# Mutating a helical minibinder against EspA

The target was the secretion protein EspA from Burkholderia.

Target sequence: MTTITHNPVQFQMSQSVSGSEAGGHNVKNSHPIGDSIAMMLVIMDLLSRQTSAKLDDMQKKSNISRDAQDMANKVEASLAKLIKAEDKTTLDDSVIQYLRENNILVNDKTIDEFLADKEGGKLDKADLMSVKAALESVAGRASDFVQQSQLKMQQLMQNYNTAVQMINSLQSMLAESTKGIASAIR

Starting binder: QSPKEKKKKREKQQKELEFVQKYQKRYRELQERKEKASGEERKKIEKEMDELAEEFGEELKKL

A model of the two together, with the target as the first chain:
């Protein structure tokens, strides 16, 4: 474990740079390789932010896919109760609330509009299949988004790793170049 | 390292630097446009910057 020892020389060098009025204008003689490395750090930050945003989107869509499929399974359980063509049953309150809260349309209607002409909230087999289909469509689209996003995520991570490797190469190049510049200045 | 290995390493590093400087110029132009833009124009430029960063990474693999 390496401890950092504060050296008075380090403090004096910092003051010396400030005292030479180098602060505002020091960068006017920036090394070109150093400028390129700084740009790559900016690009890496952008790639890192893209990766984090994509991961967040994928997690949200993965949760939606699971939740919508769970609701569709509840509707399937209600469908299993219908034996005769004239049988009707109500939707589980949890399914109704899920459809409402997520603004999921059934046959281009809100769930409240869909239920408005169903006496007592009672749904026949065709009605229940329409609700299940809406939920499965939501789940399927969310799953497709996650699947497509996985390839993009791998590409973003590969791009990030490749940029790290190049920064190391350019840092080596900078170190060799600055040896010559430091000698010339002094 | 042998003299041949040192020369090959320098040539690779020079190609890498030239590659980065090409994208550095493009990024600076986008950044300048972004600083002057607002609303939807700014979002469009931000999307172009995302695309530039991705292009950089894809083209970098070809070096």
């Amino acid at each position: 474990m390496t401890t950092i020892t504060h050296n008075p020389v380090q403090f004096q060098m910092s003051q010396s740079v400030s005292g030479s009025e180098a602060g505002g204008h020091n960068v006017k003689n920036s090394h070109p390789i150093g400028d390129s490395i700084a740009m790559m750090l900016v690009i890496m930050d952008l790639l890192s932010r893209q990766t984090s945003a994509k991961l967040d989107d994928m997690q949200k869509k993965s949760n939606i896919s699971r939740d919508a499929q769970d609701m569709a399974n509840k509707v399937e359980a209600s469908l299993a109760k219908l034996i005769k063509a004239e049988d009707k049953t109500t939707l589980d309150d949890s399914v109704i609330q899920y459809l409402r809260e997520n603004n999921i349309l059934v046959n281009d209607k809100t769930i409240d509009e869909f239920l408005a002409d169903k006496e007592g909230g009672k749904l026949d087999k065709a009605d229940l299949m329409s609700v299940k289909a809406a939920l499965e469509s939501v789940a399927g689209r969310a799953s497709d988004f996650v699947q497509q996003s996985q390839l993009k995520m791998q590409q973003l991570m590969q791009n990030y790793n490749t940029a790290v490797q190049m920064i190391n190469s350019l840092q080596s190049m900078l170190a060799e170049s600055t040896k010559g510049i430091a000698s010339a200045i002094r | 390292q042998s003299p041949k290995e040192k020369k090959k390493k320098r040539e690779k590093q020079q190609k890498e630097l030239e590659f980065v400087q090409k994208y550095q110029k493009r990024y600076r132009e986008l950044q300048e446009r972004k600083e002057k833009a607002s609303g939807e124009e700014r979002k469009k430029i931000e999307k172009e910057m995302d695309e530039l960063a991705e292009e950089f990474g894809e083209e970098l693999k070809k070096l």

All structures and outcomes described here were computed from a structural model, so they are plausible predictions that no experiment has checked.

## The middle of helix 1 and its partner helix

Round 1 made Q24I+Y27Q+E54D in the starting binder, the first reference. Gln24 had hydrogen-bonded to target Ser36 and touched Met39, Tyr27 had rested on target Met39 and Val42, and Glu54 had formed a salt bridge with target Lys152. The variant was predicted to bind far more weakly and could not be placed reliably. Lost aromatic packing, a lost hydrogen bond and a shorter acidic side chain could each have contributed.

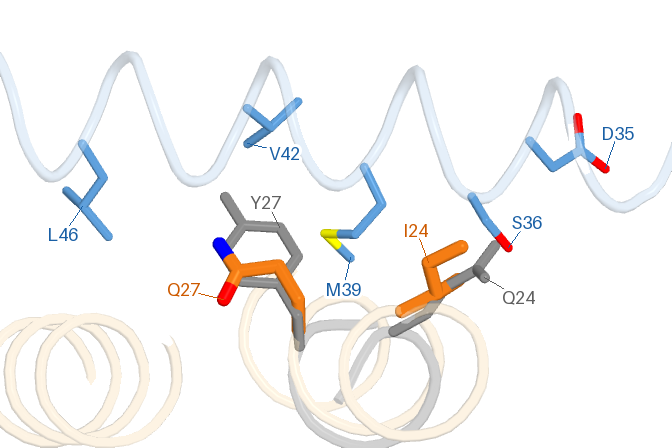
Y27Q and Q24I overlaid on the earlier pose near target Ser36, Met39 and Val42, with old side chains gray, new ones orange and target residues blue. The close-ups each come from a single predicted structure, whose polar contacts are dashed; some don't hold up in repeat predictions, and the text doesn't count them.

Round 2 tried V20E+R28L+E58Q+K61L. The binder's Val20 had sat against target Ser36 and Met40, while the other three only grazed the target. These mutations were predicted to diminish binding sharply, and no dependable complex emerged. Burying a carboxylate beside methionine seemed the likeliest cost.

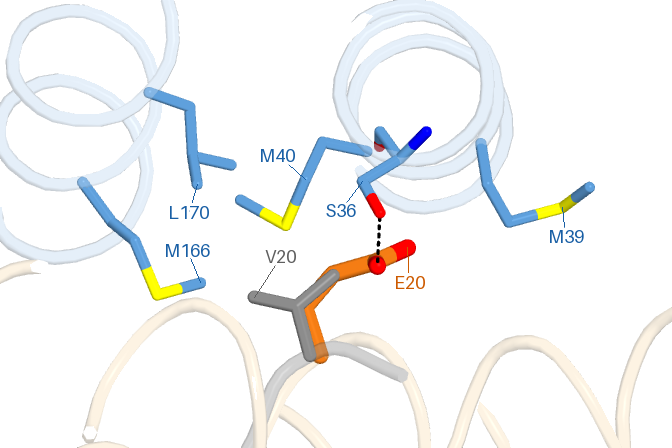
V20E among target Ser36, Met39, Met40, Met166 and Leu170.

Round 3 paired E16Q+V20I. Glu16 had leaned on target Met166 and hydrogen-bonded to Ser169, a turn away from Val20 and its contacts with target Ser36 and Met40. The result was expected to be a much weaker binder. It had no convincing pose, and the contacts did not explain so large a loss from such conservative changes.

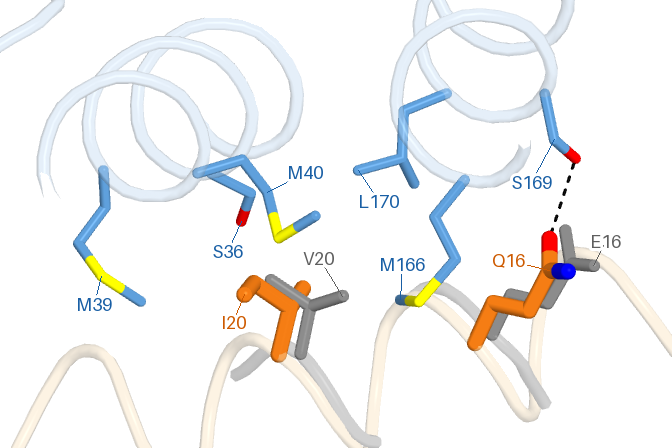
V20I and E16Q beside target Ser36, Met40, Met166 and Ser169.

Round 4 introduced Q24G+A53V+G57M. Gln24 had engaged target Ser36 and Met39, Ala53 had lain against target Leu46 and Leu47, and Gly57 had scarcely reached target Asn159. The combination was predicted to boost binding and became the reference.

Met57 now covered target Asn159 and Thr162, Val53 rested on target Leu46, and Lys61 gained a hydrogen bond to target Asn159. Gly24 only brushed target Met39, while the binder lost a hydrogen bond from Gln13, a backbone hydrogen bond from Asp50 and the packing of Phe19. Filling space along helix 2 probably outweighed those losses, though no single mutation could be credited.

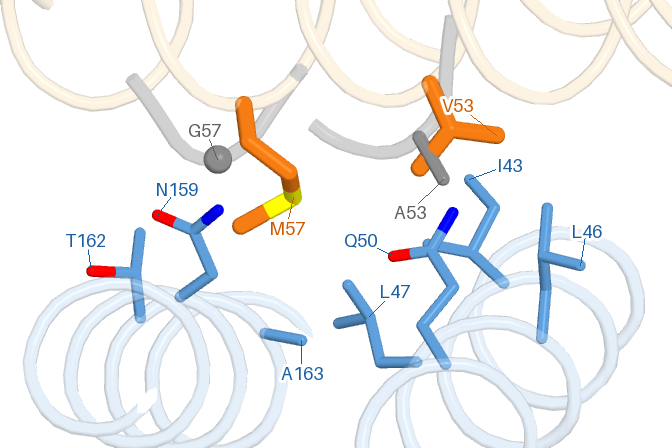
A53V and G57M facing target Leu46, Leu47, Asn159 and Thr162.

## Around binder Leu17

Round 5 applied L17K+Y23L+Y27H+F56Y. Leu17 had nestled among target Ile33, Leu170 and Met173. Among the aromatics, Tyr23 had touched target Ile43, Tyr27 target Met39 and Val42, and Phe56 target Met40 and Ile43. The set was predicted to be very harmful, leaving the binder's position uncertain. Adding charge and polar groups along this greasy surface was presumably costly.

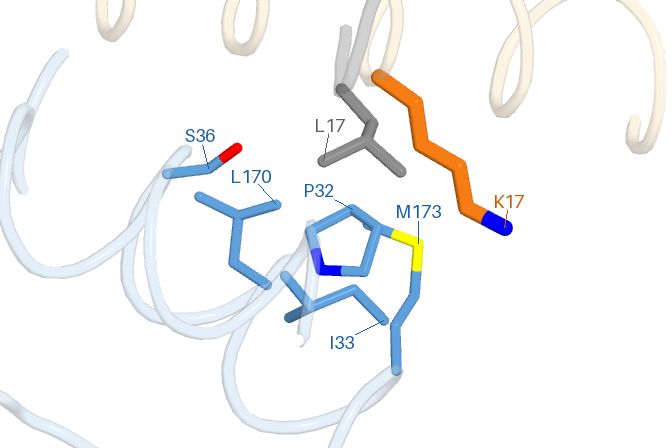
L17K beside target Ile33, Leu170 and Met173.

Round 6 combined E16L+L17D+Q21R+K61N. Besides Leu17 in its nonpolar patch, this replaced Glu16 at target Met166 and Ser169, Gln21 loosely near target Pro32 and Ser36, and Lys61 at target Gln158 and Asn159. A far weaker binder was expected, and no reliable arrangement was found. Aspartate is hard to strip of water, which made L17D a natural suspect, although lost hydrogen bonds may also have mattered.

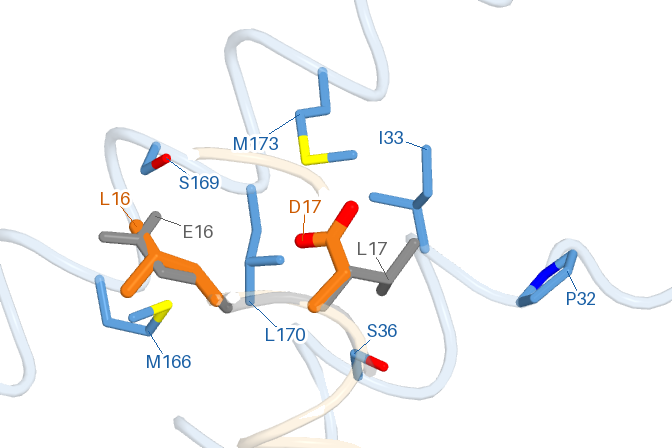
L17D and E16L overlaid on the earlier pose near target Ile33, Met166, Ser169 and Met173.

In round 7 the mutations were L17S+Q21M+Y23F+K61Y. Leu17 had contacted target Ile33, Leu170 and Met173, Gln21 had skirted the interface, Tyr23 had met target Ile43, and Lys61 had bonded to target Asn159. This design was predicted to bind much more weakly. There was no trustworthy pose to inspect, but serine was plausibly too small and polar to stand in for leucine.

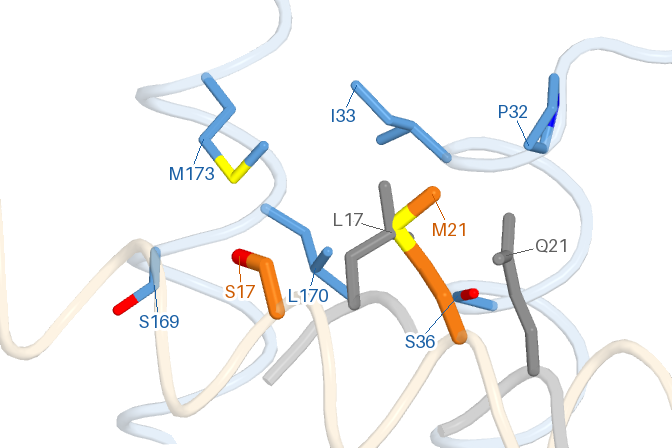
L17S and Q21M near target Pro32, Ile33, Ser36 and Leu170.

Round 8 tested L17W+M49V+L60K. Leu17 had occupied the same patch, Met49 had made no lasting contact, and Leu60 had pressed against target Thr162 and Met166. Together the mutations were predicted to diminish binding greatly, with no settled placement. Tryptophan may have been too bulky, and Lys60 would have brought a charge to a largely nonpolar contact.

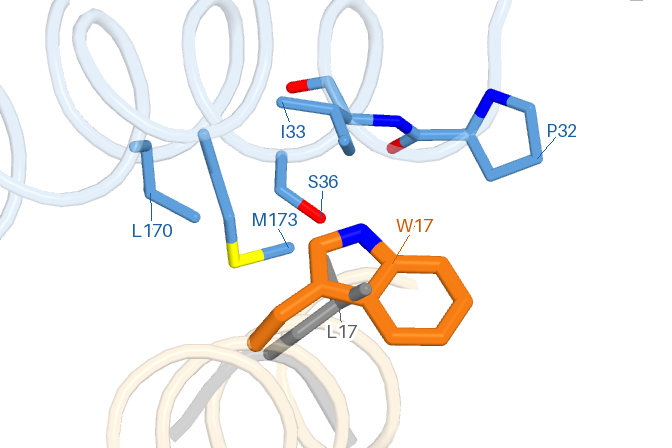
L17W with target Ile33, Ser36, Leu170 and Met173.

Round 9 used L17W+E54N+K61L, changing Leu17 along with the binder's salt bridge to target Lys152 and its hydrogen bond to target Asn159. This was predicted to be severely harmful and gave no credible complex. The shared tryptophan suggested that hydrophobicity alone was insufficient at position 17, but removing the polar links could also have explained the loss.

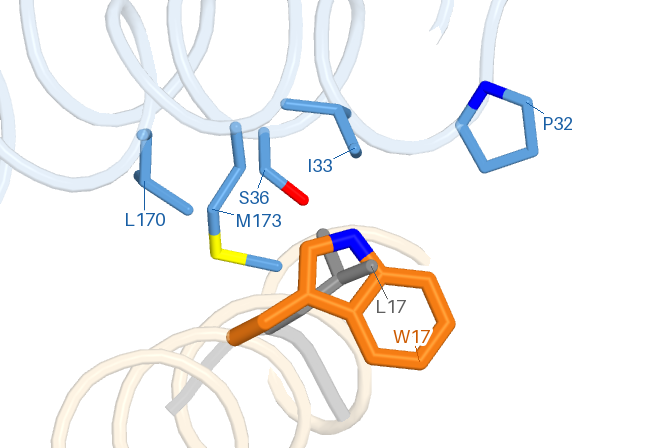
L17W next to target Pro32, Ile33, Leu170 and Met173.

## The face over target Met39, Ile43 and Leu46

Round 10 made Y23M+M49I. The binder's Tyr23 had lain on target Ile43, whereas Met49 had no steady partner. The variant was expected to be a stronger binder, and both mutations were carried into the new reference.

Met23 made no persistent contact, and Ile49 merely grazed target Leu46. Elsewhere, Val20 reached target Met39, Tyr27 reached target Leu46 and Asp50 gained a hydrogen bond to target Gln50, while Leu17 let go of target Leu170. The benefit therefore looked indirect, perhaps a better seating of the helices.

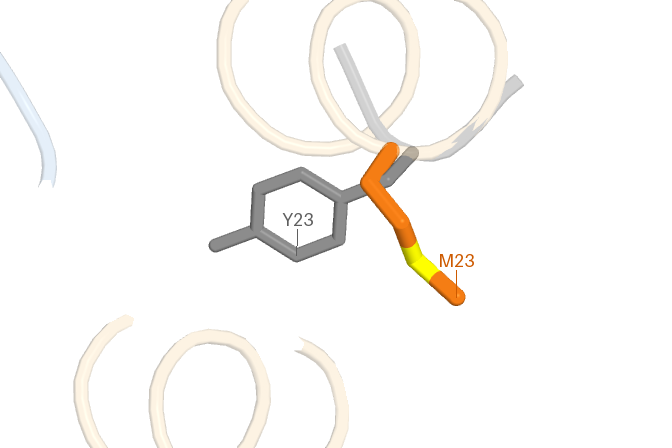
Y23M with the old binder overlaid on the new pose and no target residue near enough to draw.

Round 11 brought together E16Q+F19L+V20I+R28Y. Glu16 had contacted target Met166 and Ser169, and Val20 had sat among target Ser36, Met39, Met40 and Met166. Neither Phe19 nor Arg28 had a stable contact. The design was predicted to bind more tightly and took over as the reference.

Ile20 kept valine's partners and extended to target Leu170. Gln16 stayed on target Met166 without the Ser169 bond, Tyr28 brushed target Met13 and Met39, and Leu19 remained unengaged. Binder Met23 and Asp50 gained packing, while Leu17, Met57 and Leu60 lost some. Since E16Q+V20I had fared so badly in round 3, the pair's effect apparently depended on the mutations adopted since then, or on F19L and R28Y.

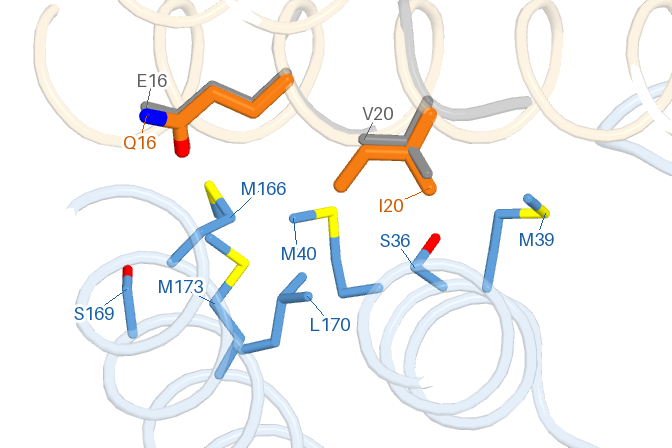
V20I and E16Q near target Met39, Met40, Met166 and Leu170, with the old binder overlaid on the new pose.

## The nonpolar patches and their polar rim

Round 12 tried M23L+E54Y+M57S+L60M. Met23 had touched target Met39 and Ile43, and Glu54 had paired with target Lys152 and Gln155. Met57 had spanned target Asn159, Thr162 and Ala163, with Leu60 on target Met166. Binding was predicted to diminish steeply, and the model offered no firm pose. Losing both the salt bridge and the bulk at position 57 could have undermined helix 2.

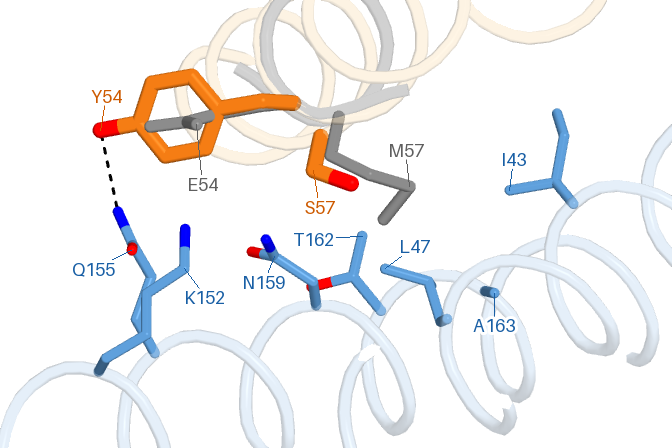
M57S and E54Y facing target Lys152, Gln155, Asn159 and Thr162.

Round 13 introduced Q13E+L17E+D50V. Gln13 had rested on target Met173, Leu17 on target Ile33, and Asp50 had hydrogen-bonded to target Gln50. The variant was expected to be a far weaker binder. It adopted a different pose, with Glu17 touching target Leu156 and forming a salt bridge to Lys152, Val50 on target Pro32 and Ile33, and Glu13 just reaching target Gln50. The new acids probably suited the original nonpolar patch poorly, and a new salt bridge elsewhere did not compensate.

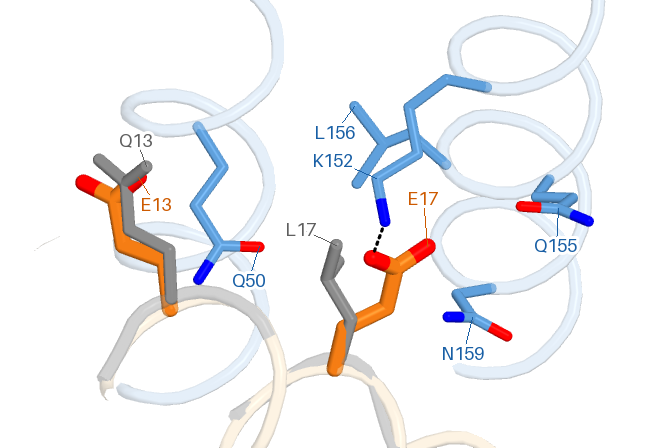
L17E and Q13E near target Gln50, Lys152 and Leu156, with the old binder overlaid on the new pose.

Round 14 consisted of Q21V+Q31F+V53R+E54K. Gln21 had lightly touched target Val17, and Gln31 had no regular partner. Val53 had fitted against target Leu46 and Leu47, while Glu54 held target Lys152 and Gln155. The mutations were predicted to be highly harmful, and the complex was left undefined. Arginine likely fitted badly against the leucines, and Lys54 would have faced a like charge.

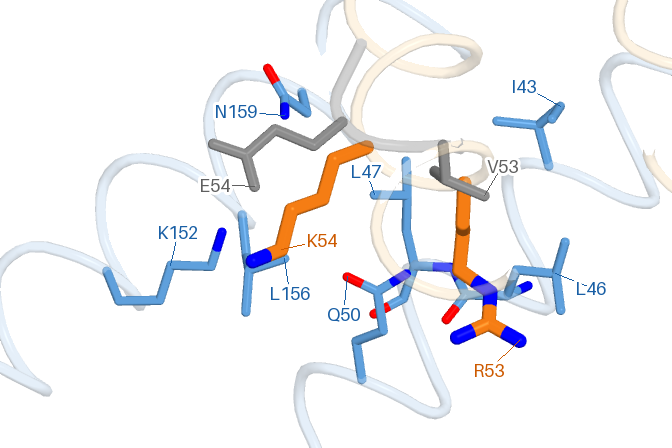
V53R and E54K overlaid on the earlier pose beside target Leu46, Leu47 and Lys152.

Round 15 made L17E+Q21E+Y27D. Leu17 had touched target Ile33, Gln21 had grazed target Val17, and Tyr27 had covered target Met39, Val42 and Leu46. This binder was predicted to bind far more weakly.

In a shifted pose, Glu17 lay on target Met173, Glu21 had no steady contact, and Asp27 hardly reached target Val42 and Leu46. Lys9 lost its salt bridge to target Glu176, and Ile20 lost target Leu170. Carboxylates seemed poor substitutes for the leucine and the broad aromatic ring.

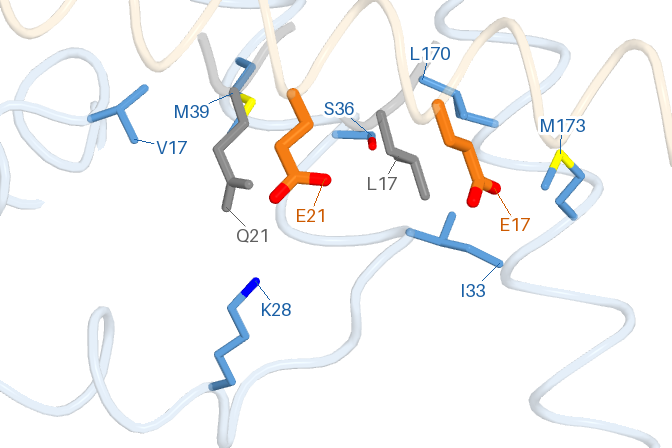
L17E and Q21E near target Val17, Ile33 and Met173.

## The end of helix 2

Round 16 paired M57Q+E58L. Met57 had stretched across target Asn159, Thr162 and Ala163, while Glu58 had only skimmed target Gln155 and Asn159. A much weaker binder was expected, with no dependable pose. Glutamine is close to methionine in length, so the result suggested that position 57 needed nonpolar character as well as reach, though E58L could have shared the blame.

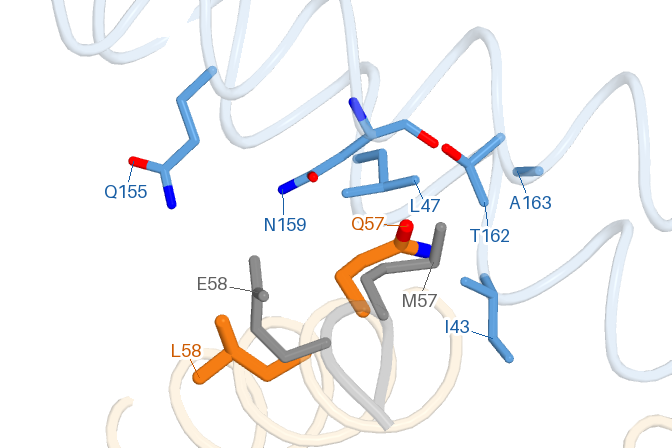
M57Q and E58L beside target Gln155, Asn159, Thr162 and Ala163.

Round 17 tested D50N+K61F. Asp50 had packed against and hydrogen-bonded to target Gln50, and Lys61 had lain along target Gln158 while bonding to Asn159. The pair was predicted to be harmless but no real help, so the reference stayed.

Asn50 preserved both interactions, suggesting that the charge there was dispensable. Phe61 only brushed target Gln158 and Thr162, but the pose shifted, bringing Leu17 onto target Met173, Met57 onto target Leu47 and Leu60 onto target Met40. That packing may have offset the lost hydrogen bond.

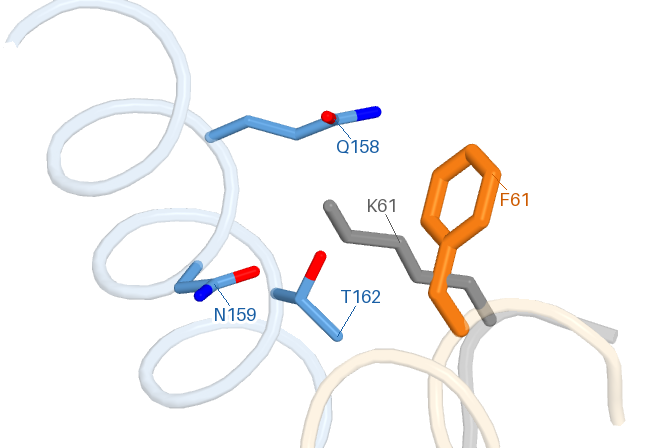
K61F beside target Gln158, Asn159 and Thr162.

Round 18 applied Y28R+M57F+K61Q. Tyr28 had grazed target Met13 and Met39, Met57 had covered target Asn159, Thr162 and Ala163, and Lys61 had engaged target Gln158 and Asn159. The variant was predicted to bind about as tightly as the reference and was not adopted.

Phe57 kept methionine's partners and added target Ile43 and Leu47, while Leu17 regained target Met173. Arg28 and Gln61 made no lasting contacts, and Lys9 lost its bridge to target Glu176. The gains and losses presumably cancelled.

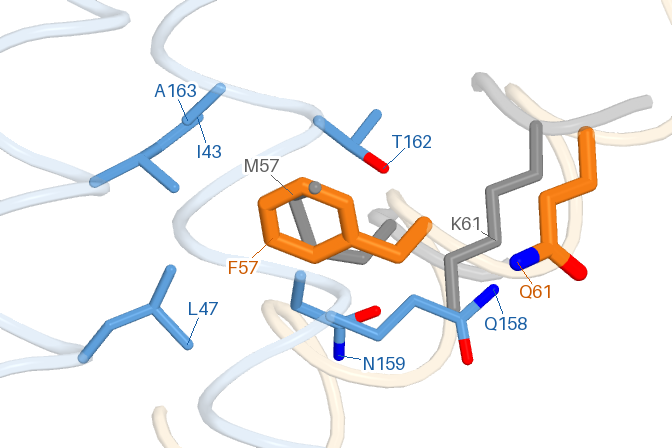
M57F and K61Q with target Ile43, Leu47, Gln158 and Asn159.

## The whole interface

The best design came from round 11 and was expected to be a far stronger binder than the start. It carried E16Q+F19L+V20I+Y23M+Q24G+R28Y+M49I+A53V+G57M, and its interface was modelled with confidence.

Final binder: QSPKEKKKKREKQQKQLELIQKMGKRYYELQERKEKASGEERKKIEKEIDELVEEFMEELKKL

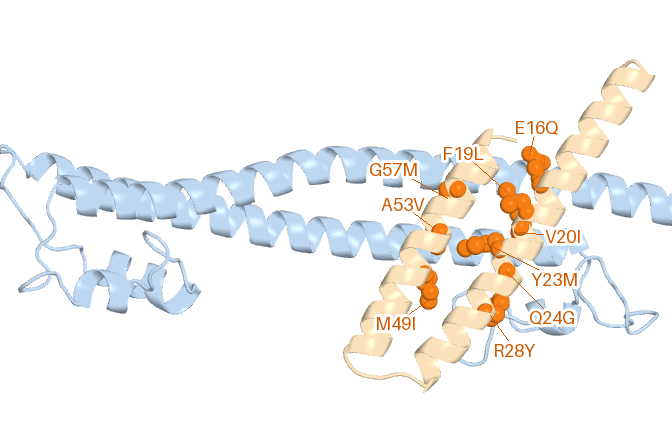
The final complex, with the target pale blue, the binder pale orange and side chains that differ from the start as orange spheres.

The predictions favored a continuous nonpolar face across both binder helices, although mutations always came in groups and each positional preference remained an inference. On helix 1, that meant leucine at 17 against target Ile33, valine or, in the right context, isoleucine at 20 among the target's methionines, and tyrosine at 27 over target Met39, Val42 and Leu46. On helix 2, it meant a compact nonpolar residue at 53, phenylalanine at 56, methionine or phenylalanine at 57, and leucine at 60.

At the rim, the predictions favored glutamate at 54 opposite target Lys152, and aspartate or asparagine at 50 to hydrogen-bond with target Gln50. Binder positions 28 and 61 could tolerate change. The predictions argued against charges at 17, 20, 27, 53 or 60, serine or tryptophan at 17, polar side chains at 57, and giving up the salt bridge from Glu54.